An arginine on a β-strand gave this site its character: the starting binder met it with two acidic side chains and a phenylalanine. The target was a β-hydroxyacyl-ACP dehydratase from a Phycisphaerales bacterium, an enzyme class that removes water from acyl chains during fatty acid synthesis.

Target sequence: MPGSRPECSPKRSASGPDAGGGVADAAAGSRLLFDLGGVDRAAVLQPREQIEKWIPHRDQMMLLDRVVWMSHDQRQAVAMRRIRDDEWWVKGHFPGKPILPGVIMIETAAQLACWQWTFRQGAPSGVAFLRIEDTVFRNMVVPGEDFFVLCQEVKFTNRRFIADVQGVVGDRLIFSSRLTGMKTELPVAP

Starting binder, a three-helix miniprotein: MTEEERQQLLAALDEMKSKIEKGEEISLGLIWEIFVLLDKIGDEDAFDKAYSRYANLYHKYRRSRQ

Co-folded model of the target and the binder:
């Protein structure tokens, strides 16, 4: 268990290692939105080209490599992307020390939320993201890591969604947030 | 949603209607303001009613741009 961490904010809000009586951070499972024990992380529920039939993101802005899993009631979903060392942000964030920007973590989770919501609607739709709340970044992500995002429905309606999202790498909880999106009337590319 | 926010939403929708009547372009900023205010409606029935008003105006706008 790493007592010191190379995270971007190692001593932030958690008051370091002494807050839990000297115990290192618990495995991500105790703080996750839902249990990942039954999720095969190597699975492909939808590859990228199928995701693109449901959400309008393309090219460098299409961040999901695959949707990995969705619960039977479709209220929970997991997707992932490999963090590559040839991505556009790597040279500048930060030179000599590539660290995945937190805003790209949020965008990755937002695309899963959008996919989950539109997939349940049965038709592709554009989404305007209106609120990002309660965001906490706990650990850093570097090239070479597989970044998984979790999405838990809070409230999905025909015109709006509210979702809780998290990012994980292995057993590490990376970030948590709450997202609100709204259906747009703008055209979506097929 | 506060009363001030409700009045801001009504004003934004009225501005959208006015621009359509005058043949003016509707900015993405105005649309985003409407969306931000719509999101603050807690009552789902009230949200659906307000969203429908926006959607009807937007479709009218698109027709006027053909």
């Amino acid at each position: 268990m790493p007592g010191s961490r190379p995270e971007c904010s190692p001593k932030r809000s958690a008051s370091g290692p002494d807050a839990g009586g000297g115990v290192a951070d618990a495995a991500a499972g105790s703080r996750l939105l839902f249990d990942l024990g039954g999720v095969d992380r190597a699975a492909v529920l939808q590859p990228r080209e199928q995701i693109e039939k449901w959400i309008p993101h393309r090219d460098q802005m299409m961040l999901l490599d695959r949707v990995v899993w969705m619960s039977h009631d479709q209220r929970q979903a997991v997707a992932m992307r490999r963090i590559r060392d040839d991505e556009w942000w790597v040279k500048g964030h930060f030179p000599g020390k590539p660290i995945l920007p937190g805003v790209i973590m949020i965008e990755t989770a937002a695309q899963l939320a959008c996919w989950q919501w539109t997939f349940r609607q049965g038709a592709p739709s554009g989404v305007a993201f209106l609120r990002i709340e309660d965001t906490v970044f706990r650990n850093m992500v570097v090239p070479g890591e597989d970044f998984f995002v979790l999405c838990q429905e809070v409230k999905f309606t025909n015109r709006r969604f509210i979702a809780d999202v998290q990012g994980v790498v292995g057993d590490r909880l990376i970030f948590s947030s709450r997202l609100t999106g709204m259906k747009t009337e703008l055209p979506v590319a097929p | 949603m506060t009363e001030e926010e409700r009045q801001q939403l009504l004003a934004a929708l009225d501005e959208m209607k006015s621009k359509i009547e005058k043949g003016e372009e509707i900015s993405l900023g105005l649309i985003w303001e409407i969306f931000v205010l719509l999101d603050k409606i807690g009552d789902e029935d009230a949200f659906d009613k307000a969203y429908s008003r926006y959607a009807n105006l937007y479709h009218k706008y698109r027709r006027s741009r053909q």

The arginine was Arg160 of the target. Binder residues Asp39 and Glu44 formed salt bridges with it, and Phe47 packed against it. Around it lay the target's strand residues Ala128 to Arg131 and Met182, and a loop running from Thr184 to Pro187. The binder covered these with helix 2 (Trp32, Phe35, Leu38) and helix 3 (Tyr51, Tyr54, Tyr58). Structures and binding outcomes alike were computed, not measured; however plausible, they remain predictions, and whether any design really binds is unknown. Each round changed the parent, meaning the best design so far.

### Round 1: F47D

The edit replaced Phe47, on helix 3, which packed on the target's Arg159, Arg160 and Met182. The binder bearing F47D was predicted to stick to the target worse than the parent, which was kept. The new complex could not be modeled reliably, so Asp47 had no contacts to read. An acid might have suited the arginines, but the loss of a large aromatic surface probably cost more.

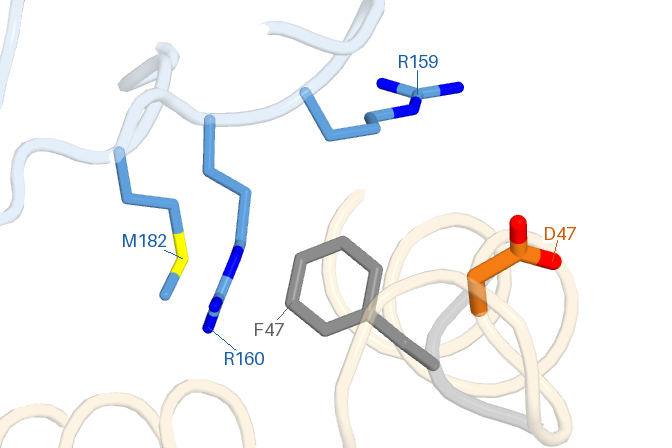
Close-up of F47D, with the old side chain gray, the new one orange and the target's Arg159, Arg160 and Met182 blue. Only one of the repeated predictions is pictured each time, with dashes for its possible hydrogen bonds; some don't hold up in repeat predictions, and the text doesn't count them.

### Round 2: F35L

Phe35, on helix 2, packed on the target's Ala128, Leu130, Met182 and Thr184, a largely hydrophobic patch. The edit kept a hydrophobic side chain but removed the ring. With F35L, the binder may well have bound the target less avidly, by prediction, and the parent stayed as it was. The placement of Leu35 was too uncertain to interpret, so the contacts offered no reason.

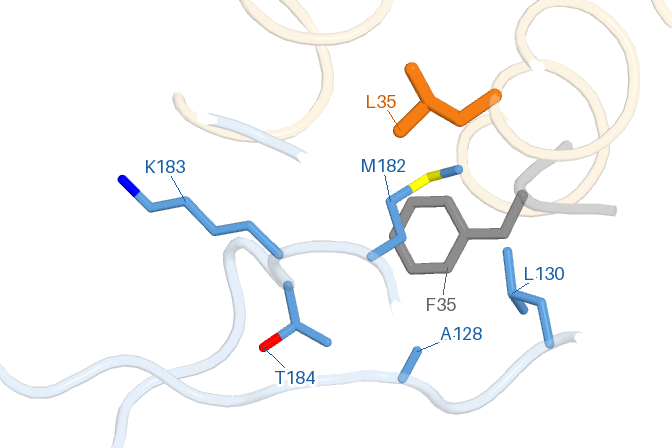
Close-up of F35L, laid onto the earlier design's pose, near the target's Ala128, Leu130, Met182 and Thr184.

### Round 3: K17E

Lys17 sat on helix 1 and had no lasting contact with the target. The edit reversed its charge. Variant K17E was annotated, by prediction, as affinity-enhancing, and it became the new parent. Glu17 did not touch the target either. The modeled gains lay on helix 3: Tyr51 now also packed on the target's Lys183 and Glu185, and the Tyr54 side chain hydrogen-bonded to the backbone of Thr184. Any benefit was therefore indirect, and the contacts did not show how it arose.

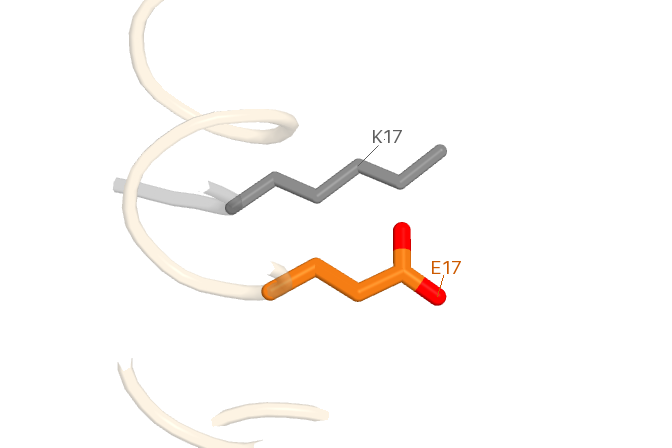
Close-up of K17E, with no target residue near enough to be drawn.

### Round 4: Y51D

Tyr51, on helix 3, packed on the target's Arg159, Met182, Lys183 and Glu185, and its side chain hydrogen-bonded to Glu185 and to the backbone of Lys183. Consider Y51D. Relative to the parent, the predicted affinity of this binder for the target was lowered, and by a wide margin; the edit was dropped. No trustworthy pose emerged for Asp51. The likely reason was the loss of the aromatic ring, which a small acid cannot replace.

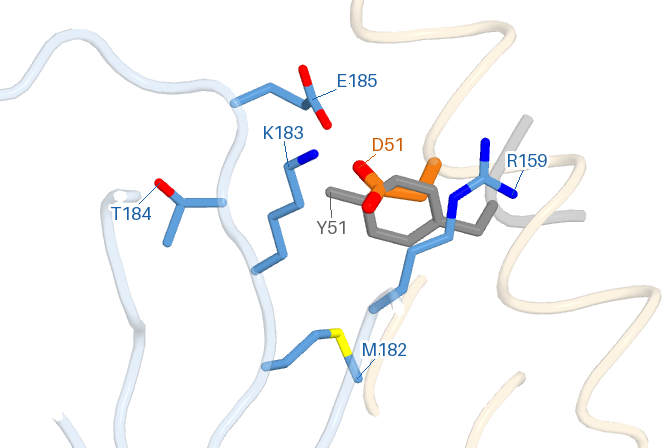
Close-up of Y51D, laid onto the earlier design's pose, near the target's Arg159, Met182, Lys183 and Glu185.

### Round 5: F35Y, Y51L and R62W

Three edits came together. Phe35 and Tyr51 held the contacts already described, while Arg62, farther along helix 3, only grazed the target's Pro187. The binder bearing F35Y, Y51L and R62W was predicted to stick to the target far worse than the parent, which was retained. The model gave no dependable contacts for any of the three. Leucine at position 51 lacked both the ring and the hydroxyl, which may have contributed, but the edits could not be separated.

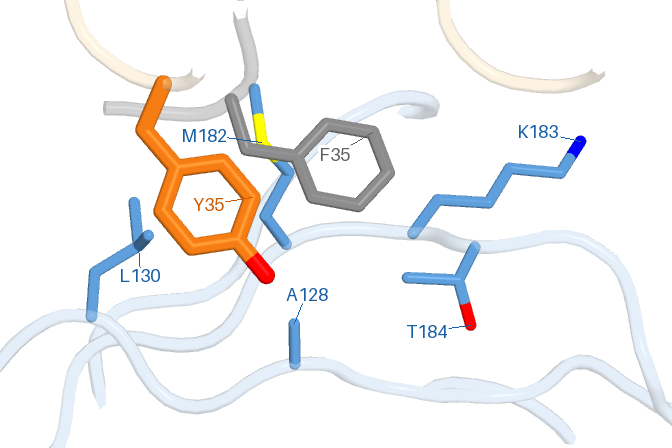
Close-up of F35Y, near the target's Ala128, Leu130, Met182 and Thr184.

### Round 6: S52R

Ser52, on helix 3, hydrogen-bonded to the target's Arg159. The edit put a long, positively charged side chain there. With S52R, the binder may well have bound the target much less avidly, by prediction, and the parent was unchanged. The interface could not be modeled with confidence. Repulsion between two arginines was a plausible cause.

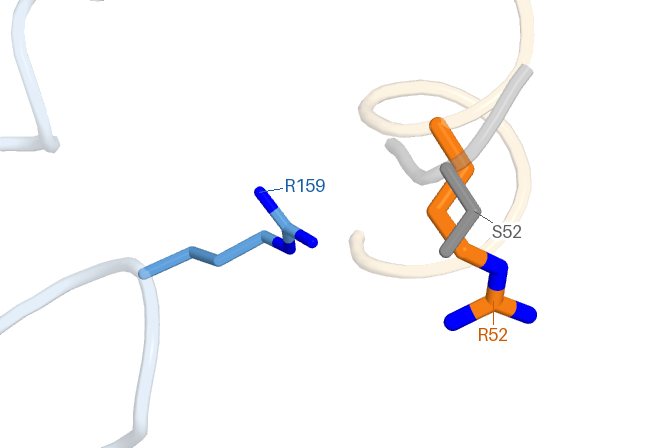
Close-up of S52R, facing the target's Arg159.

### Round 7: Y51N

This edit returned to Tyr51, whose ring and hydroxyl engaged the target's Arg159, Met182, Lys183 and Glu185. Asparagine is polar but uncharged. Variant Y51N was annotated, by prediction, as strongly affinity-lowering, and it was not carried forward. Asn51 could not be placed securely. Since this side chain was neutral, the missing ring seemed a likelier common cause than charge.

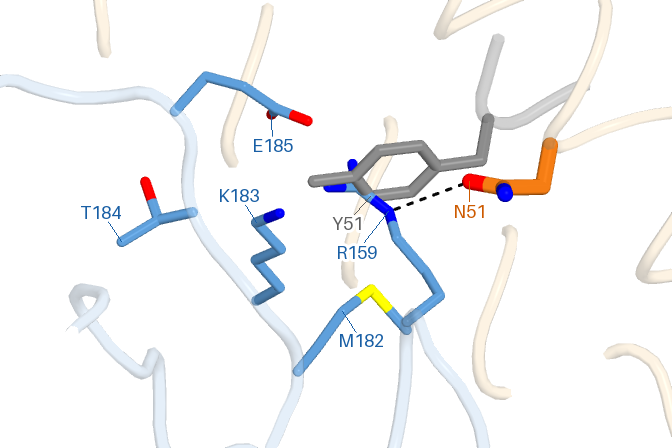
Close-up of Y51N, near the target's Arg159, Met182, Lys183 and Glu185.

### Round 8: I41K

Ile41 lay in the loop between helices 2 and 3, where its backbone hydrogen-bonded to the target's Arg160. Consider I41K. Relative to the parent, the predicted affinity of this binder for the target was lowered, again by a large amount, and the parent stood. The model was too unsure to show Lys41's contacts. A positive charge brought close to Arg160 was probably unwelcome.

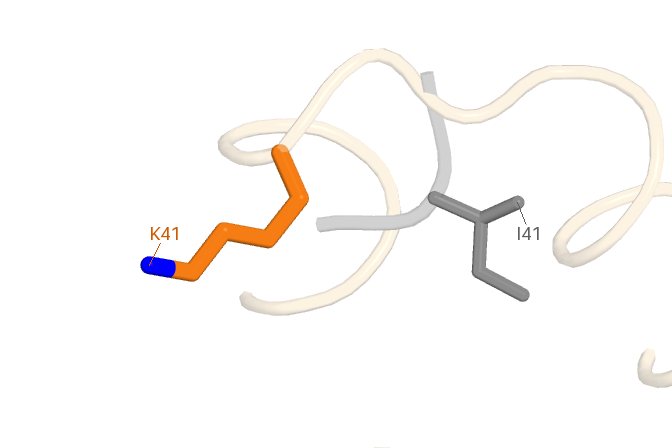
Close-up of I41K, laid onto the earlier design's pose, with no target residue near enough to be drawn.

### Round 9: L38M, E44I and D48N

Leu38, on helix 2, packed on the target's Met182. On helix 3, Glu44 formed salt bridges with Lys155 and Arg160 and hydrogen-bonded to Thr157, while Asp48 formed a salt bridge with Arg159. The binder bearing L38M, E44I and D48N was predicted to stick to the target about as well as the parent, which was kept. The modeled binder had moved: Met38 made slight contact with Val103, Ile44 with Ile132 and Thr135, and the Asn48 side chain hydrogen-bonded to the backbone of Leu130, Arg131 and Ile132. The new hydrogen bonds may have offset the lost charge pairs, but the shift prevented a residue-by-residue comparison.

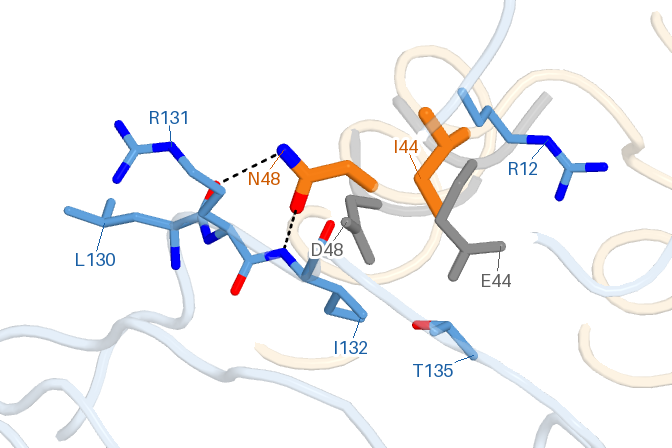
Close-up of E44I and D48N, with the old binder laid onto the new pose, near the target's Leu130, Arg131, Ile132 and Thr135.

### Round 10: I31A

Ile31, on helix 2, lightly touched the target's Leu186. The edit trimmed it to alanine. With I31A, the binder may well have bound the target less avidly, by prediction, so the parent was retained. Ala31 no longer reached the target. Phe35 also lost its packing on Ala128 and Leu130, and Tyr54 its hydrogen bond to the backbone of Thr184. Reduced hydrophobic bulk was the simplest explanation.

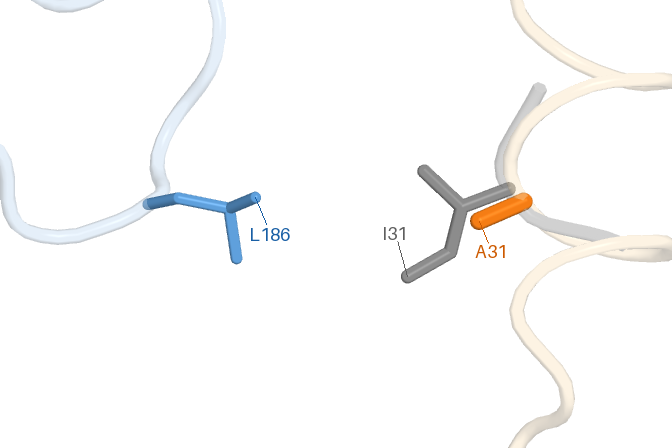
Close-up of I31A, near the target's Leu186.

### Round 11: E44Q, F47R and R62Y

All three edits fell on helix 3. Glu44 paired with the target's Lys155 and Arg160, Phe47 packed on Arg159, Arg160 and Met182, and Arg62 brushed Pro187. Variant E44Q, F47R, R62Y was annotated, by prediction, as strongly affinity-lowering, and none of the edits was kept. The new contacts could not be assigned. Removing a negative charge and adding a positive one near two arginines may have hurt, though no single edit could be blamed.

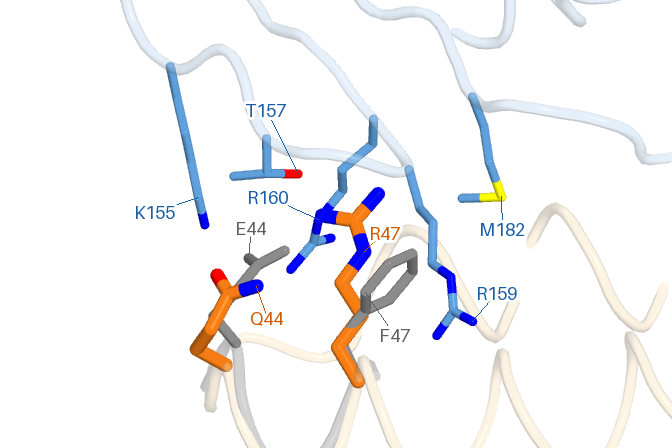
Close-up of E44Q and F47R, laid onto the earlier design's pose, near the target's Lys155, Arg159, Arg160 and Met182.

### Round 12: I41S, Y58H and H59T

Ile41 made its backbone hydrogen bond to the target's Arg160. On helix 3, Tyr58 packed on Glu185 and Leu186, and His59 hydrogen-bonded to Glu185. Consider I41S, Y58H and H59T. Relative to the parent, the predicted affinity of this binder for the target was lowered substantially, and the parent remained. The modeled interface was not firm enough to read. Swapping Tyr58 for a smaller ring may have weakened packing, but the round could not isolate it.

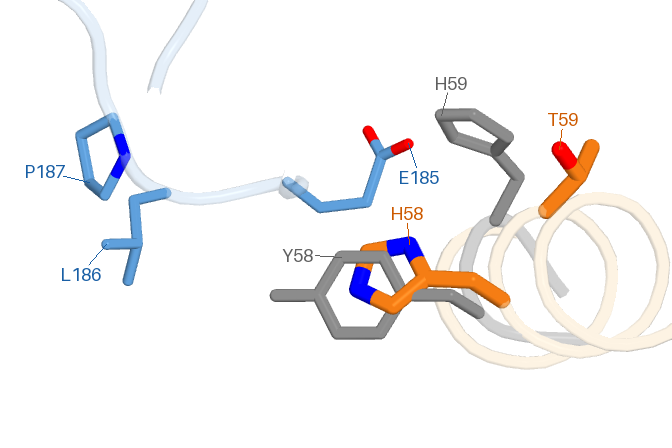
Close-up of Y58H and H59T, near the target's Glu185 and Leu186.

### Round 13: D39E

Asp39, on helix 2, formed a salt bridge with the target's Arg131 and packed on Leu130, and its backbone hydrogen-bonded to Arg160. The edit kept the charge but lengthened the side chain. The binder bearing D39E was predicted to stick to the target far worse than the parent, which stayed in place. Glu39 had no well-defined pose. With the charge unchanged, the extra length was the likely problem.

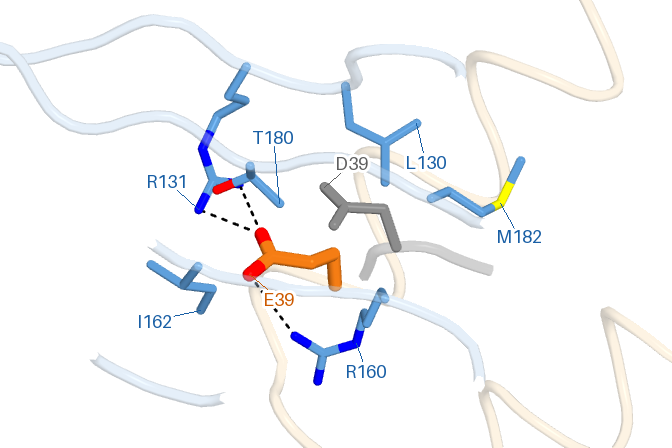
Close-up of D39E, near the target's Leu130, Arg131 and Arg160.

### Round 14: F35L

This edit had been tried on the starting design; here it was made on the parent carrying K17E. Phe35 still packed on the target's Ala128, Leu130, Met182 and Thr184. With F35L, the binder may well have bound the target more avidly, by prediction, and the edit was carried forward alongside K17E. Leu35 kept Leu130, Met182 and Thr184 but gave up Ala128, while Tyr54 gained packing on Thr184. Leucine evidently could serve this hydrophobic patch in the model, but the contacts did not explain why the outcome differed from the earlier attempt.

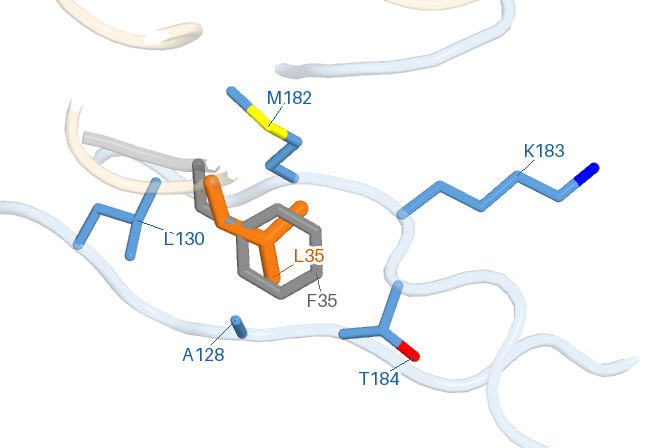
Close-up of F35L, near the target's Ala128, Leu130, Met182 and Thr184.

### Round 15: S52D

Ser52 hydrogen-bonded to the target's Arg159, and the edit offered that arginine a negative charge. Variant S52D was annotated, by prediction, as strongly affinity-lowering, so the parent was unchanged. Yet Asp52 formed a salt bridge with Arg159, and Asp39 gained one with Arg160; only Glu44's hydrogen bond to Thr157 was lost. These contacts did not account for so large a drop.

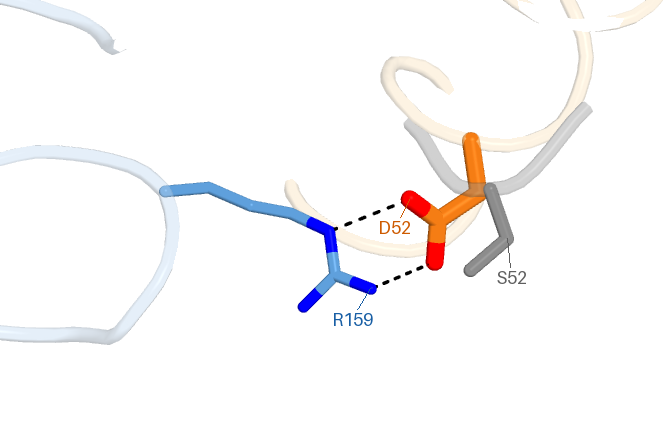
Close-up of S52D, facing the target's Arg159.

### Round 16: L10K

Leu10, on helix 1, had no lasting contact with the target. Consider L10K. Relative to the parent, the predicted affinity of this binder for the target was lowered, by a wide margin, and the edit was set aside. No reliable pose was available. With no contact at this position beforehand, the interface gave no reason.

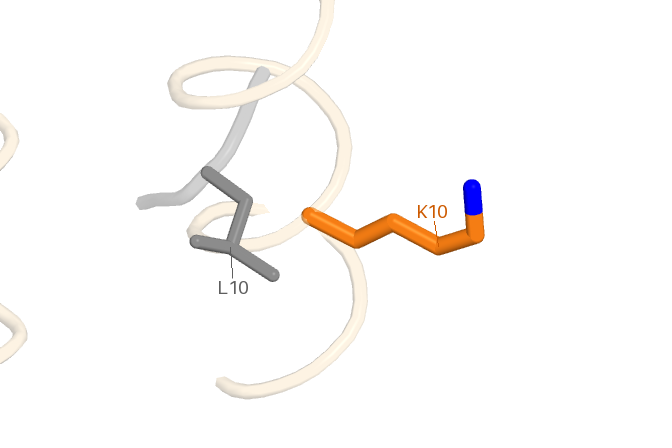
Close-up of L10K, laid onto the earlier design's pose, with no target residue near enough to be drawn.

### Round 17: L10K, G42E and S52D

Two edits already tried singly were joined by G42E. Leu10 made no lasting contact, Gly42 in the loop barely met the target's Lys155 and Arg160, and Ser52 hydrogen-bonded to Arg159. The binder bearing L10K, G42E and S52D was predicted to stick to the target better than the parent, and all three edits were carried forward. Lys10 stayed clear of the target, Glu42 lay at the edge of Arg160, and Asp52 formed a salt bridge with Arg159. Added negative charge near the arginines may have helped, but the contacts did not show why the combination succeeded where L10K and S52D alone had not.

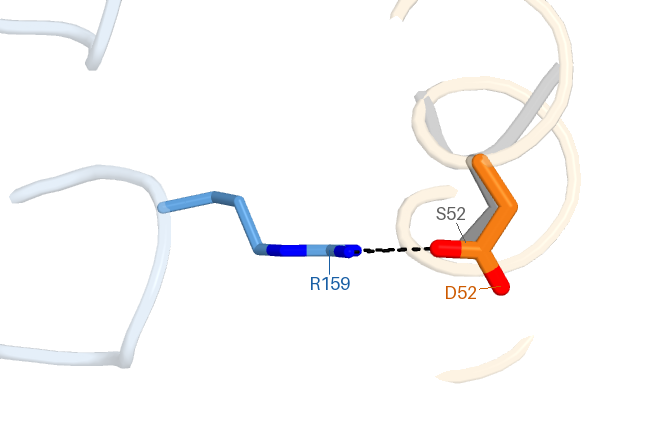
Close-up of S52D, made together with L10K and G42E, facing the target's Arg159.

### Round 18: Y51E

Tyr51 still packed on the target's Arg159, Met182, Lys183 and Glu185, with its side-chain hydrogen bonds intact. With Y51E, the binder may well have bound the target far less avidly, by prediction, and the parent was kept. Glu51 could not be positioned with confidence. As with the other replacements here, the ring was gone, and that remained the likeliest cause.

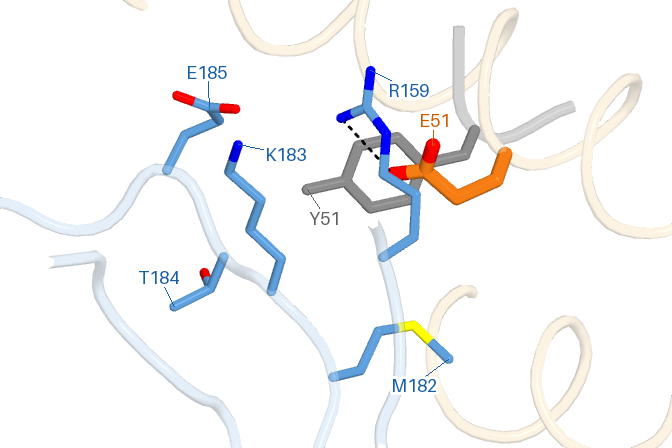
Close-up of Y51E, near the target's Arg159, Met182, Lys183 and Glu185.

### Final design

The best design overall was the one from round 17, carrying L10K, K17E, F35L, G42E and S52D. Its predicted binding was far better than that of the starting design.

Final binder sequence: MTEEERQQLKAALDEMESKIEKGEEISLGLIWEILVLLDKIEDEDAFDKAYDRYANLYHKYRRSRQ

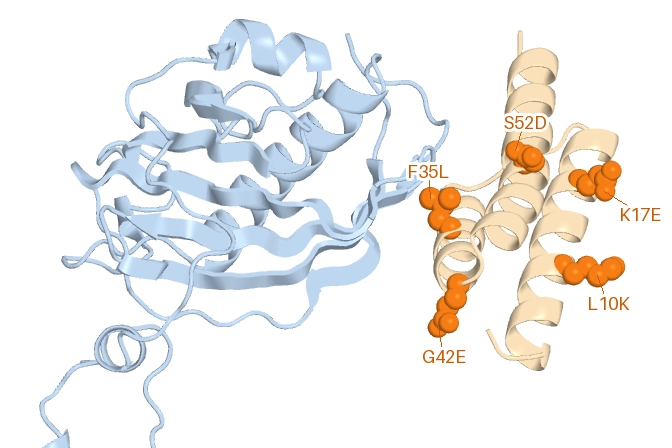
The whole final complex, with the target pale blue, the binder pale orange and the side chains that differ from the start shown as orange spheres.

### What this target wanted from a binder

The predictions favored a tyrosine at position 51 above all: aspartate, asparagine and glutamate each lowered predicted affinity sharply, and leucine did no better in company. Position 47 favored a large aromatic side chain over aspartate; arginine there fared badly too, but only alongside other edits. Position 31 favored isoleucine over alanine. Position 35 called for a hydrophobic side chain, with leucine preferred only once K17E was present.

The target's arginines favored acidic partners of the right length. Aspartate at position 39 was strongly preferred to glutamate. Glu44 and Asp48 also supplied charge pairs, although no edit at either was tested alone. Position 52 disfavored arginine, and aspartate there helped only together with L10K and G42E, so that lesson is provisional. In the loop, lysine at position 41 was best avoided.

Positions 10 and 17 never touched the target, yet edits there coincided with clear changes in the predictions. Residues outside the interface therefore deserve testing, both singly and in combination.